Student: The target is a MurR/RpiR family transcriptional regulator from Rhizobium, possibly just one domain of it, and the design is an 88-residue minibinder.

Target sequence: MDMIDIERSARPTTIKDLKGLVVSRTVVLPDQLKKVAQFAFERPEEMAFGTIKSISVSCGVAPQTVLRLAHAFGFNGFRDFKALFRAHLRNM

Starting design: SEEEEEEEIEEYVDILYDIAMNGIKNGSLSSAASLIAKLMKAAGLSISVVERIAARFKKMYEGGNPEENKKIEKILKLLLKDFKKLQQ

In silico complex, binder last:
């Protein structure tokens, strides 16, 4: 059985990709997830160096909401989601 | 383990160095230094990380461009100042 290499959209790699998913309504965020997304777009350095706990405190949401945002954008977990912001800081 | 801890520190240093480089390229030395200092404090990094960032500039500094070298010296000086303030 061949694993078909379907040309699916690559996982988002930039903050611009993330914003595009929201603007195009490919990803629709409930209010609590929107709080975390706004924080992430405004403070990518805090996403890159923060923890689930520190980010959740900063956004005023439950820690699980931070993980739910990562999943909503198609990441397997917080570490992979965080890596996008670390790459952003390194590439400018 | 000590090896895992060292790898995490080096990853932080790489990111912080890139912020410093961007500050130099954009002429935003003070804001880059302030951001680096805040991130070091937030991540619990010691002042020895500044030495590691400085080491990343060694090749560029030895390349001899006087204008860039002045910017490297200034951003590192600002970083030390800002980080020491945050530790008070």
């Amino acid at each position: 059985m061949d694993m078909i290499d379907i040309e699916r959209s690559a996982r988002p790699t930039t903050i611009k990709d993330l914003k595009g998913l929201v603007v195009s309504r490919t990803v629709v965020l409930p209010d609590q997830l929107k709080k975390v997304a706004q924080f992430a777009f405004e403070r990518p350095e805090e996403m890159a160096f923060g923890t689930i706990k520190s980010i959740s405190v900063s956004c005023g949401v439950a820690p699980q909401t931070v993980l739910r945002l990562a999943h909503a954008f198609g990441f397997n977990g917080f570490r992979d989601f965080k890596a996008l912001f670390r790459a952003h800081l390194r590439n400018m | 383990s000590e090896e895992e801890e060292e790898e995490e520190i080096e990853e932080y240093v790489d990111i912080l160095y890139d912020i410093a480089m961007n500050g130099i390229k954009n002429g935003s030395l003070s804001s880059a230094a302030s951001l680096i200092a805040k991130l070091m404090k937030a991540a619990g990094l010691s002042i020895s990380v500044v030495e590691r960032i400085a080491a990343r500039f060694k090749k560029m500094y030895e390349g001899g461009n006087p204008e860039e070298n002045k910017k490297i010296e200034k951003i590192l000086k600002l970083l030390l100042k800002d980080f020491k303030k945050l530790q008070q």

How does the design sit?

Tutor: Every structure and outcome here is a model's prediction, not a measurement. The binder uses its first two helices. On helix 1, I15 lies against the target's F49, R86, L89 and R90, while Y12 and L16 also touch F49, and N22 meets target M92. Binder E8 and E11 form salt bridges with target R86, as D14 and D18 do with R90. On helix 2, L35 and L39 rest on target E45, with L39 also reaching F49. This design is our first incumbent, the best so far, from which each trial is made and against which it is judged.

Student: What happens in the first trial, with D18S and N65T?

Tutor: Predicted binding is reduced. D18 pairs with the target's R90, while N65 sits in a binder loop with no lasting target contact. Serine cannot keep the salt bridge, but the model finds no reliable pose, and the two substitutions cannot be separated.

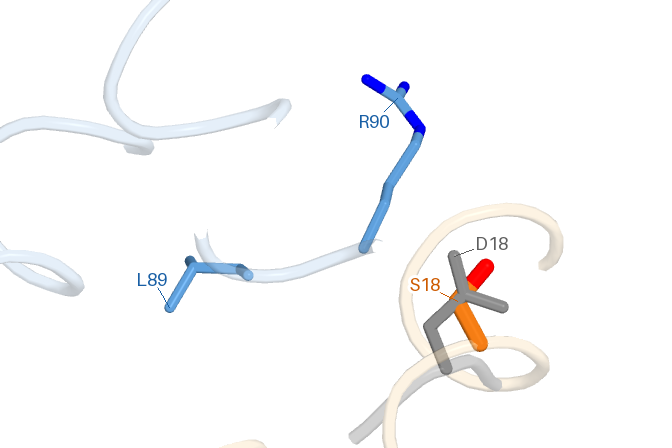
D18S near target L89 and R90, with the old side chain gray, the new one orange and target residues blue. Here and below, any dashes link polar atoms that lie close in one sampled model; the discussion ignores those that don't recur across predictions.

Student: And L16V, on helix 1?

Tutor: It is predicted to impair binding. Leucine touches the target's F49 ring, and the valine variant has no dependable placement. Valine is shorter and less suited to helices, either of which could matter.

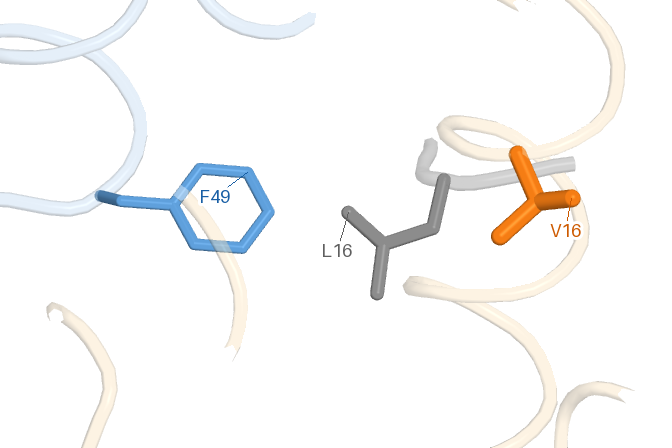
L16V beside target F49, laid onto the incumbent's pose.

Student: What about I15W with N22M?

Tutor: That pair is less likely to bind, by the model, and its position is uncertain. Tryptophan may crowd the space I15 fills among target F49, R86, L89 and R90, though changing the residue next to target M92 could also contribute.

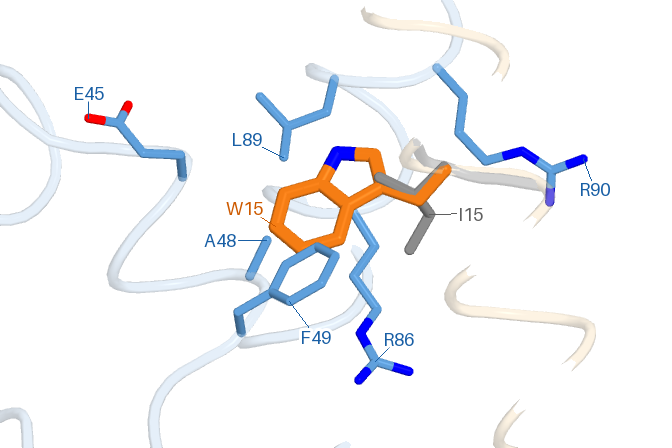
I15W amid target F49, R86, L89 and R90, overlaid on the incumbent's pose.

Student: How does L39D fare, on helix 2?

Tutor: It is expected to reduce affinity. Leucine lies against target E45 and F49. The variant cannot be placed with confidence, but a negative charge would plausibly be unwelcome between a glutamate and a hydrophobic ring.

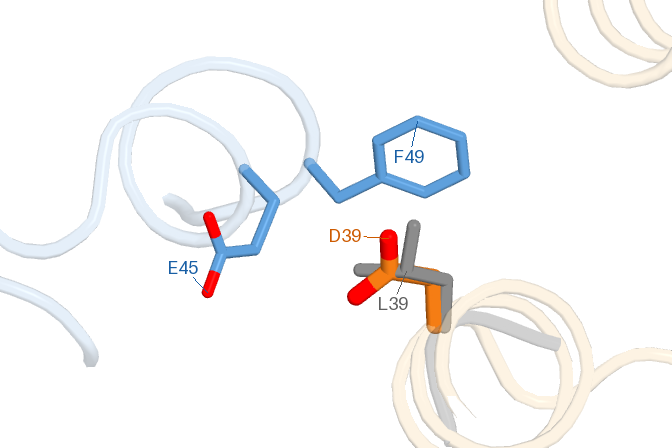
L39D near target E45 and F49, laid onto the incumbent's pose.

Student: Suppose we combine I15Y and D18W.

Tutor: The variant scores below the incumbent in the prediction, without a trustworthy pose. Large rings replace both the central isoleucine and a salt-bridge partner of target R90. Crowding or the lost charge could be responsible.

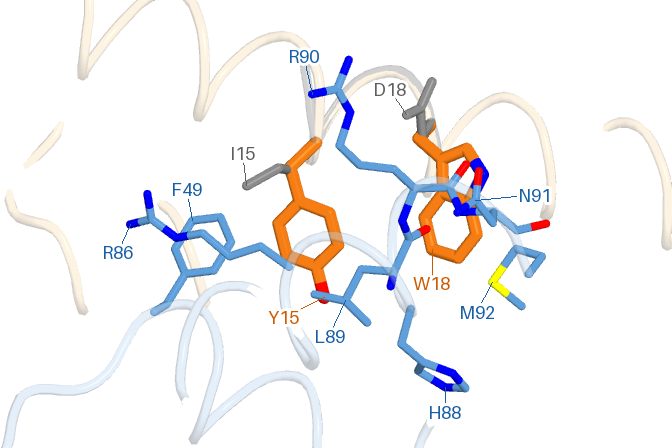
I15Y and D18W with target F49, R86, L89 and R90, superposed on the incumbent's pose.

Student: And D18S together with L39S?

Tutor: Predicted binding is greatly improved, making this the new incumbent. S18 still touches target R90, without the salt bridge, and S39 keeps target F49 but leaves E45. Elsewhere, binder I19 reaches target L89, L35 reaches M92, and N22 hydrogen-bonds to the backbone of R90. Smaller side chains may let the helices settle closer. D18S also appears in the unsuccessful first trial, so context seems to matter, and neither substitution is tested alone.

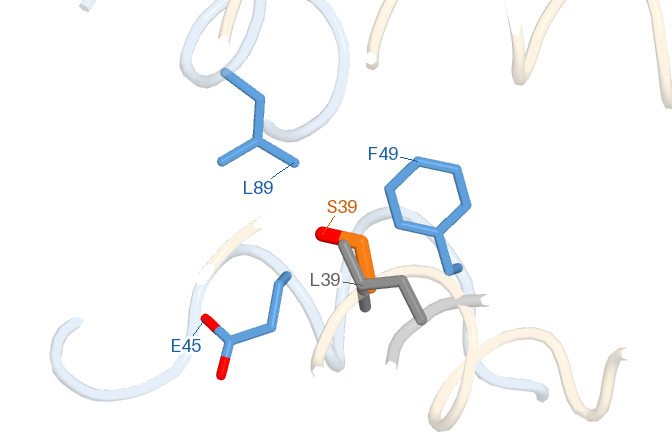
L39S beside target E45, F49 and L89.

Student: With both serines in place, what does A42V do?

Tutor: It is expected to enhance affinity, and it is carried into the incumbent. Alanine on helix 2 touches only target E46, whereas valine also reaches F49, probably covering more of the ring with nonpolar surface. Binder Y12 gains contact with target R86, and the design advances even though D14 loses its salt bridge to R90.

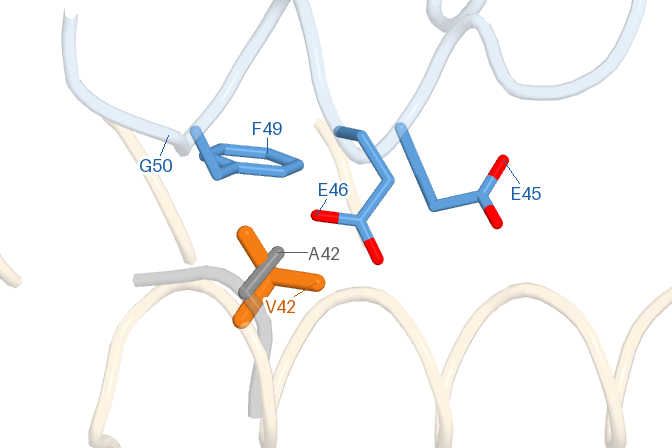
A42V among target E45, E46, F49 and G50.

Student: Next, S39L and V42S?

Tutor: They are predicted to impair binding severely. L39 regains target E45, but S42 loses valine's hold on E46 and F49. Binder I19 and L35 leave target L89, and N22 loses its hydrogen bond, although E11 gains a salt bridge to R90. Leucine may prop the helices away while serine uncovers the ring, but their shares are unknown.

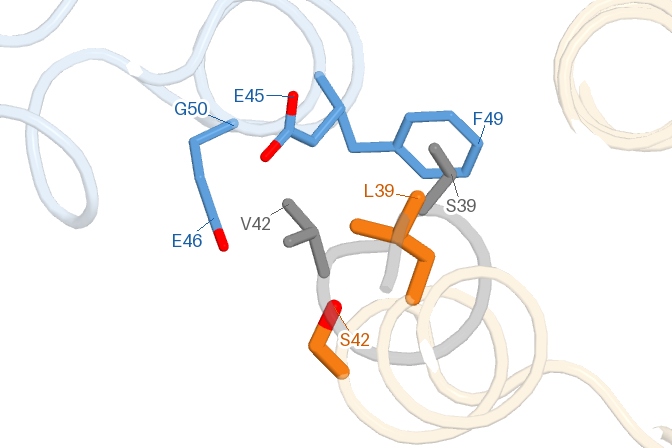
S39L and V42S near target E45, E46, F49 and G50.

Student: What of D14N with K38Q?

Tutor: The model ranks that pair far below the incumbent. D14 only grazes target R90, and N14 makes no consistent contact. Q38 rests on target E45, which lysine hardly reaches, and hydrogen-bonds to E46. However, binder Y12 loses target R86, I19 loses L89, and N22 loses its bond to R90. The local gain may come with a poorer overall fit.

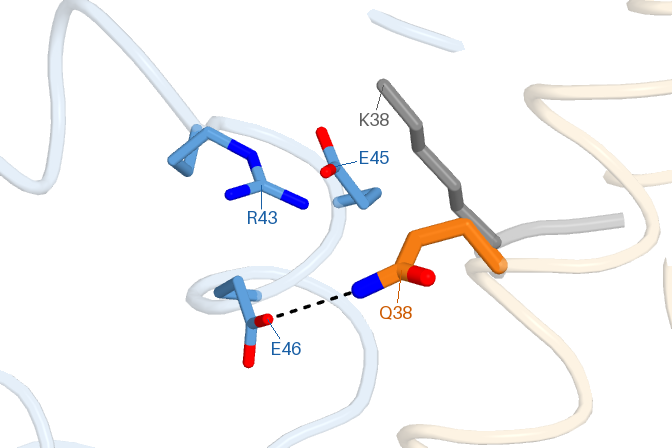
K38Q with target R43, E45 and E46.

Student: How about L35I and S39F?

Tutor: Predicted binding is sharply reduced. F39 reaches target E45, F49, L89 and M92, while I35 keeps M92 but gives up E45 and L89. Binder S18 gains a hydrogen bond to the target's R90 backbone, and V42 meets E45. Yet binder I15 and L16 both come off F49, and Y12 leaves R86. The new ring may displace helix 1 from F49, though L35I could share the blame.

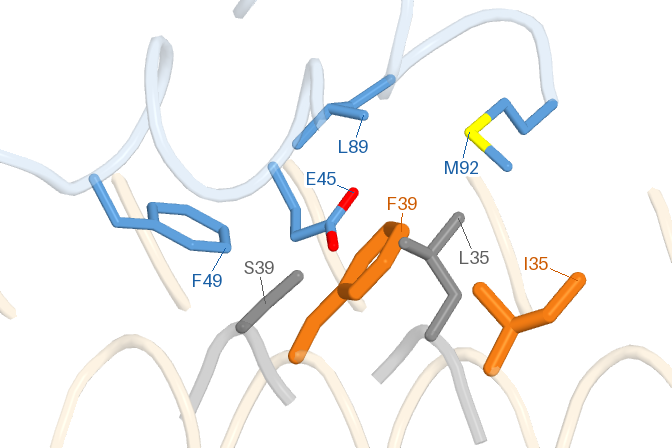
S39F and L35I against target E45, F49, L89 and M92.

Student: And K38R by itself?

Tutor: Predicted binding is essentially unchanged, so the incumbent stays. Arginine turns lysine's glancing contact with target E45 into a salt bridge, but also comes close to the positive target R43. Attraction and repulsion may cancel.

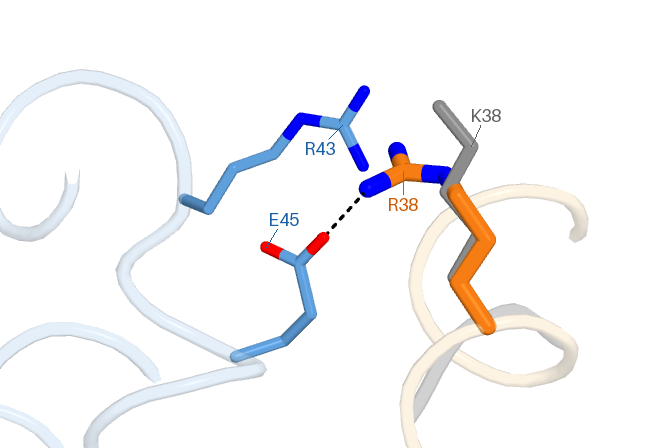
K38R near target R43 and E45.

Student: What follows from I15Y with N26M?

Tutor: The pair is much less likely to bind, by the model, which cannot settle on a pose. Tyrosine may be too large for the isoleucine's site, and methionine cannot reproduce the side-chain hydrogen bond from N26 to the target's M92 backbone. Either could be costly.

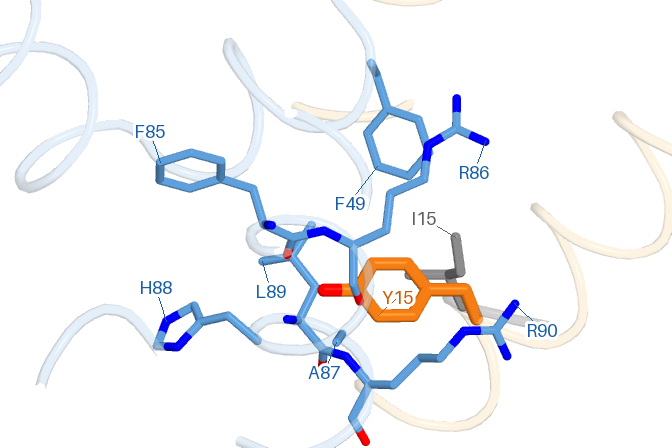
I15Y surrounded by target F49, R86, L89 and R90, laid onto the incumbent's pose.

Student: What about A54G, on helix 3?

Tutor: It scores about level with the incumbent in the prediction and is not kept. Neither residue engages the target. Glycine can loosen a helix, but no such cost shows here.

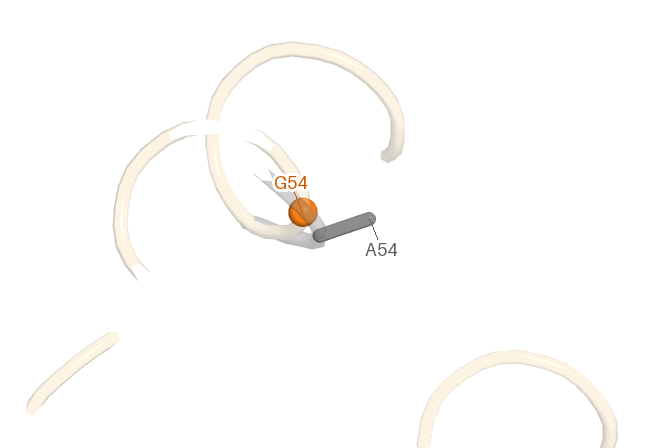
A54G, with no target residue close enough to be drawn.

Student: And A43S, on helix 2?

Tutor: It is expected to reduce affinity. The binder's alanine sits against target F49, which serine only brushes, suggesting that this spot prefers a nonpolar group. Binder Y12 also loses target R86, and new salt bridges from E11 and D14 to R90 do not make up the difference.

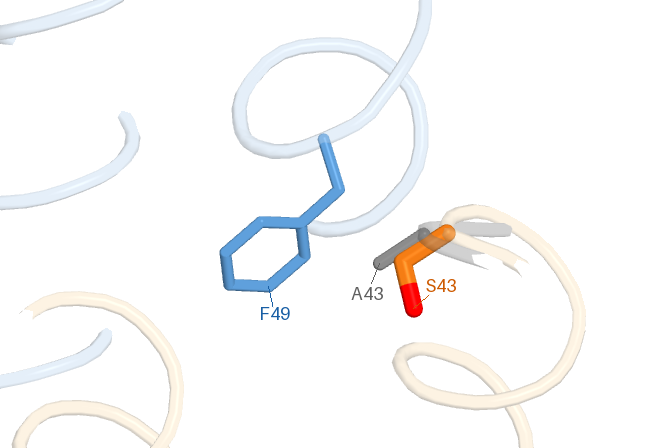
A43S next to target F49.

Student: How does S39E turn out?

Tutor: Predicted binding falls steeply. Serine touches target F49, whereas the glutamate variant has no reliable pose. As with aspartate here, negative charge near target E45 and the ring is a likely problem, and the added length may be another.

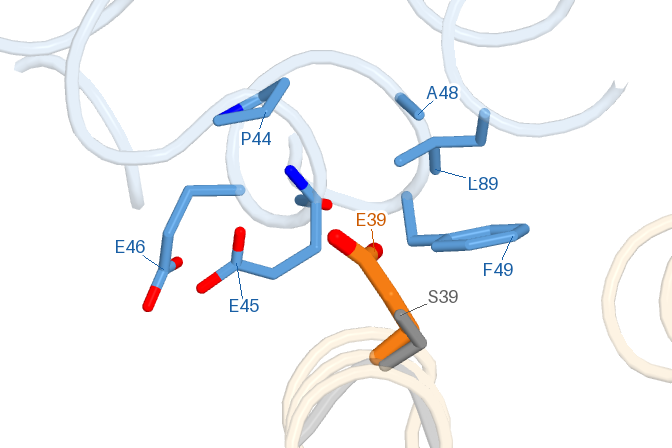
S39E near target E45, E46, F49 and L89, overlaid on the incumbent's pose.

Student: What does I15V do?

Tutor: It is predicted to impair binding. Valine keeps the same target partners, F49, R86, L89 and R90, but with one carbon fewer it probably fills the space less completely.

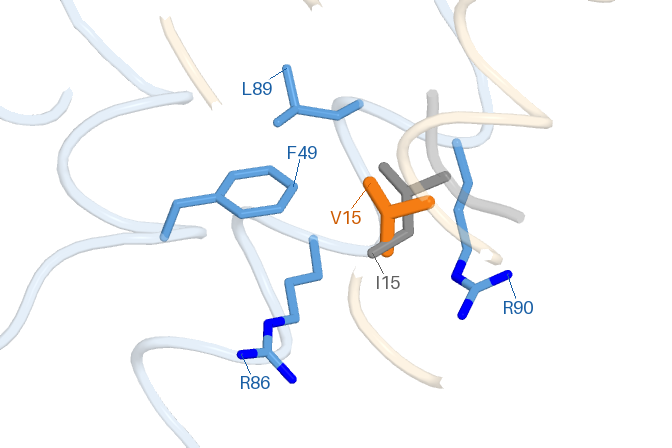
I15V among target F49, R86, L89 and R90.

Student: And I15L?

Tutor: Leucine is expected to reduce affinity greatly, a larger loss than with valine. It touches the same target residues as isoleucine, so the contacts do not explain this. Shape might, since isoleucine and valine branch next to the backbone, while leucine branches farther out.

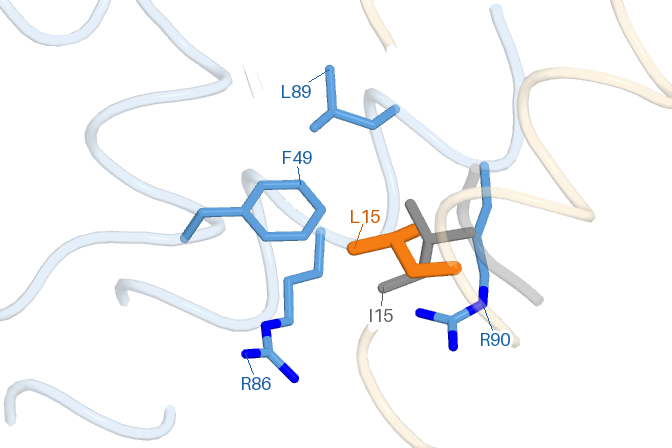
I15L with target F49, R86, L89 and R90.

Student: What happens with E11K and L16F?

Tutor: Predicted binding is reduced. K11 loses the salt bridge to target R86, whose charge it now shares. F16 still meets target F49, but binder Y12 leaves R86, I15 leaves L89, and N22 no longer rests on M92. The charge reversal, the larger ring or both may unsettle helix 1.

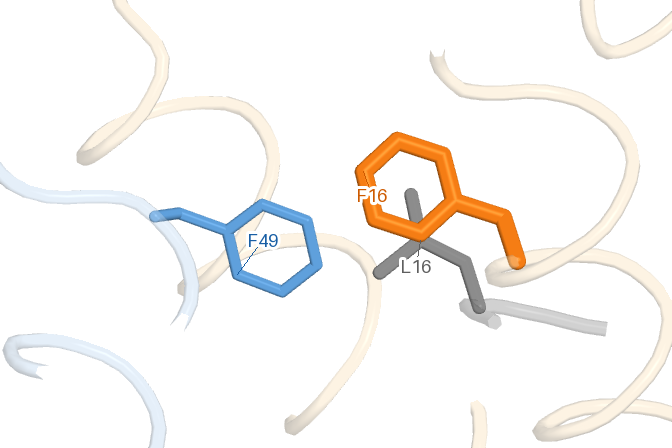
L16F beside target F49.

Student: And I15W with I19K?

Tutor: The model puts this variant far below the incumbent and cannot position it reliably. Tryptophan again brings bulk to the central site, while lysine puts a charge where I19 makes a hydrophobic contact with target L89. Both are plausible causes.

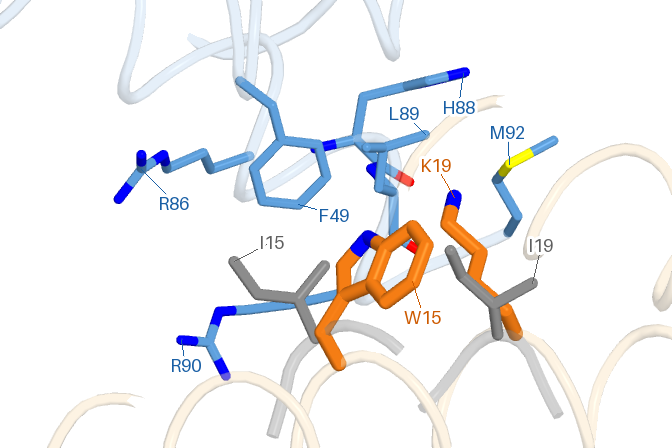
I15W and I19K near target F49, R86, L89 and R90, laid onto the incumbent's pose.

Student: Which design is best overall?

Tutor: The one carrying D18S, L39S and A42V. It is predicted to bind far better than the start, and its modelled interface is confident.

Final design: SEEEEEEEIEEYVDILYSIAMNGIKNGSLSSAASLIAKSMKVAGLSISVVERIAARFKKMYEGGNPEENKKIEKILKLLLKDFKKLQQ

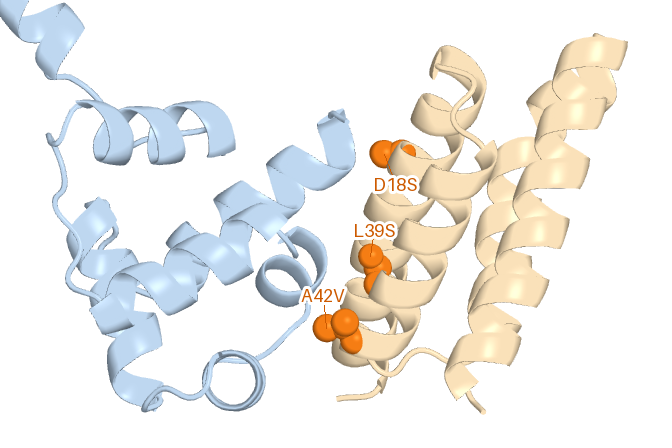
The final complex, with the target pale blue, the binder pale orange and side chains that differ from the start as orange spheres.

Student: So what does this target want from a binder?

Tutor: The predictions favor closely fitted, mostly nonpolar cover for target F49, supplied by binder Y12, I15, L16, V42 and A43. They prefer isoleucine at 15 to valine or leucine, and every variant with a ring there loses ground, though always alongside another substitution. They also prefer leucine to valine at 16, valine to alanine at 42, and alanine to serine at 43.

Around that core, the best design has small serines at 18 and 39, favored as a pair. Hydrophobic I19 and L35 cover target L89, N22 and N26 hydrogen-bond to the target backbone at R90 and M92, and acidic E11 pairs with target R86. These contacts seem worth preserving, although none is tested alone.

The predictions argue against acids at binder position 39 and, less directly, against bulk at 15 or 39. They give little reward for extra salt bridges, especially when these come at the expense of the fit around target F49 and L89.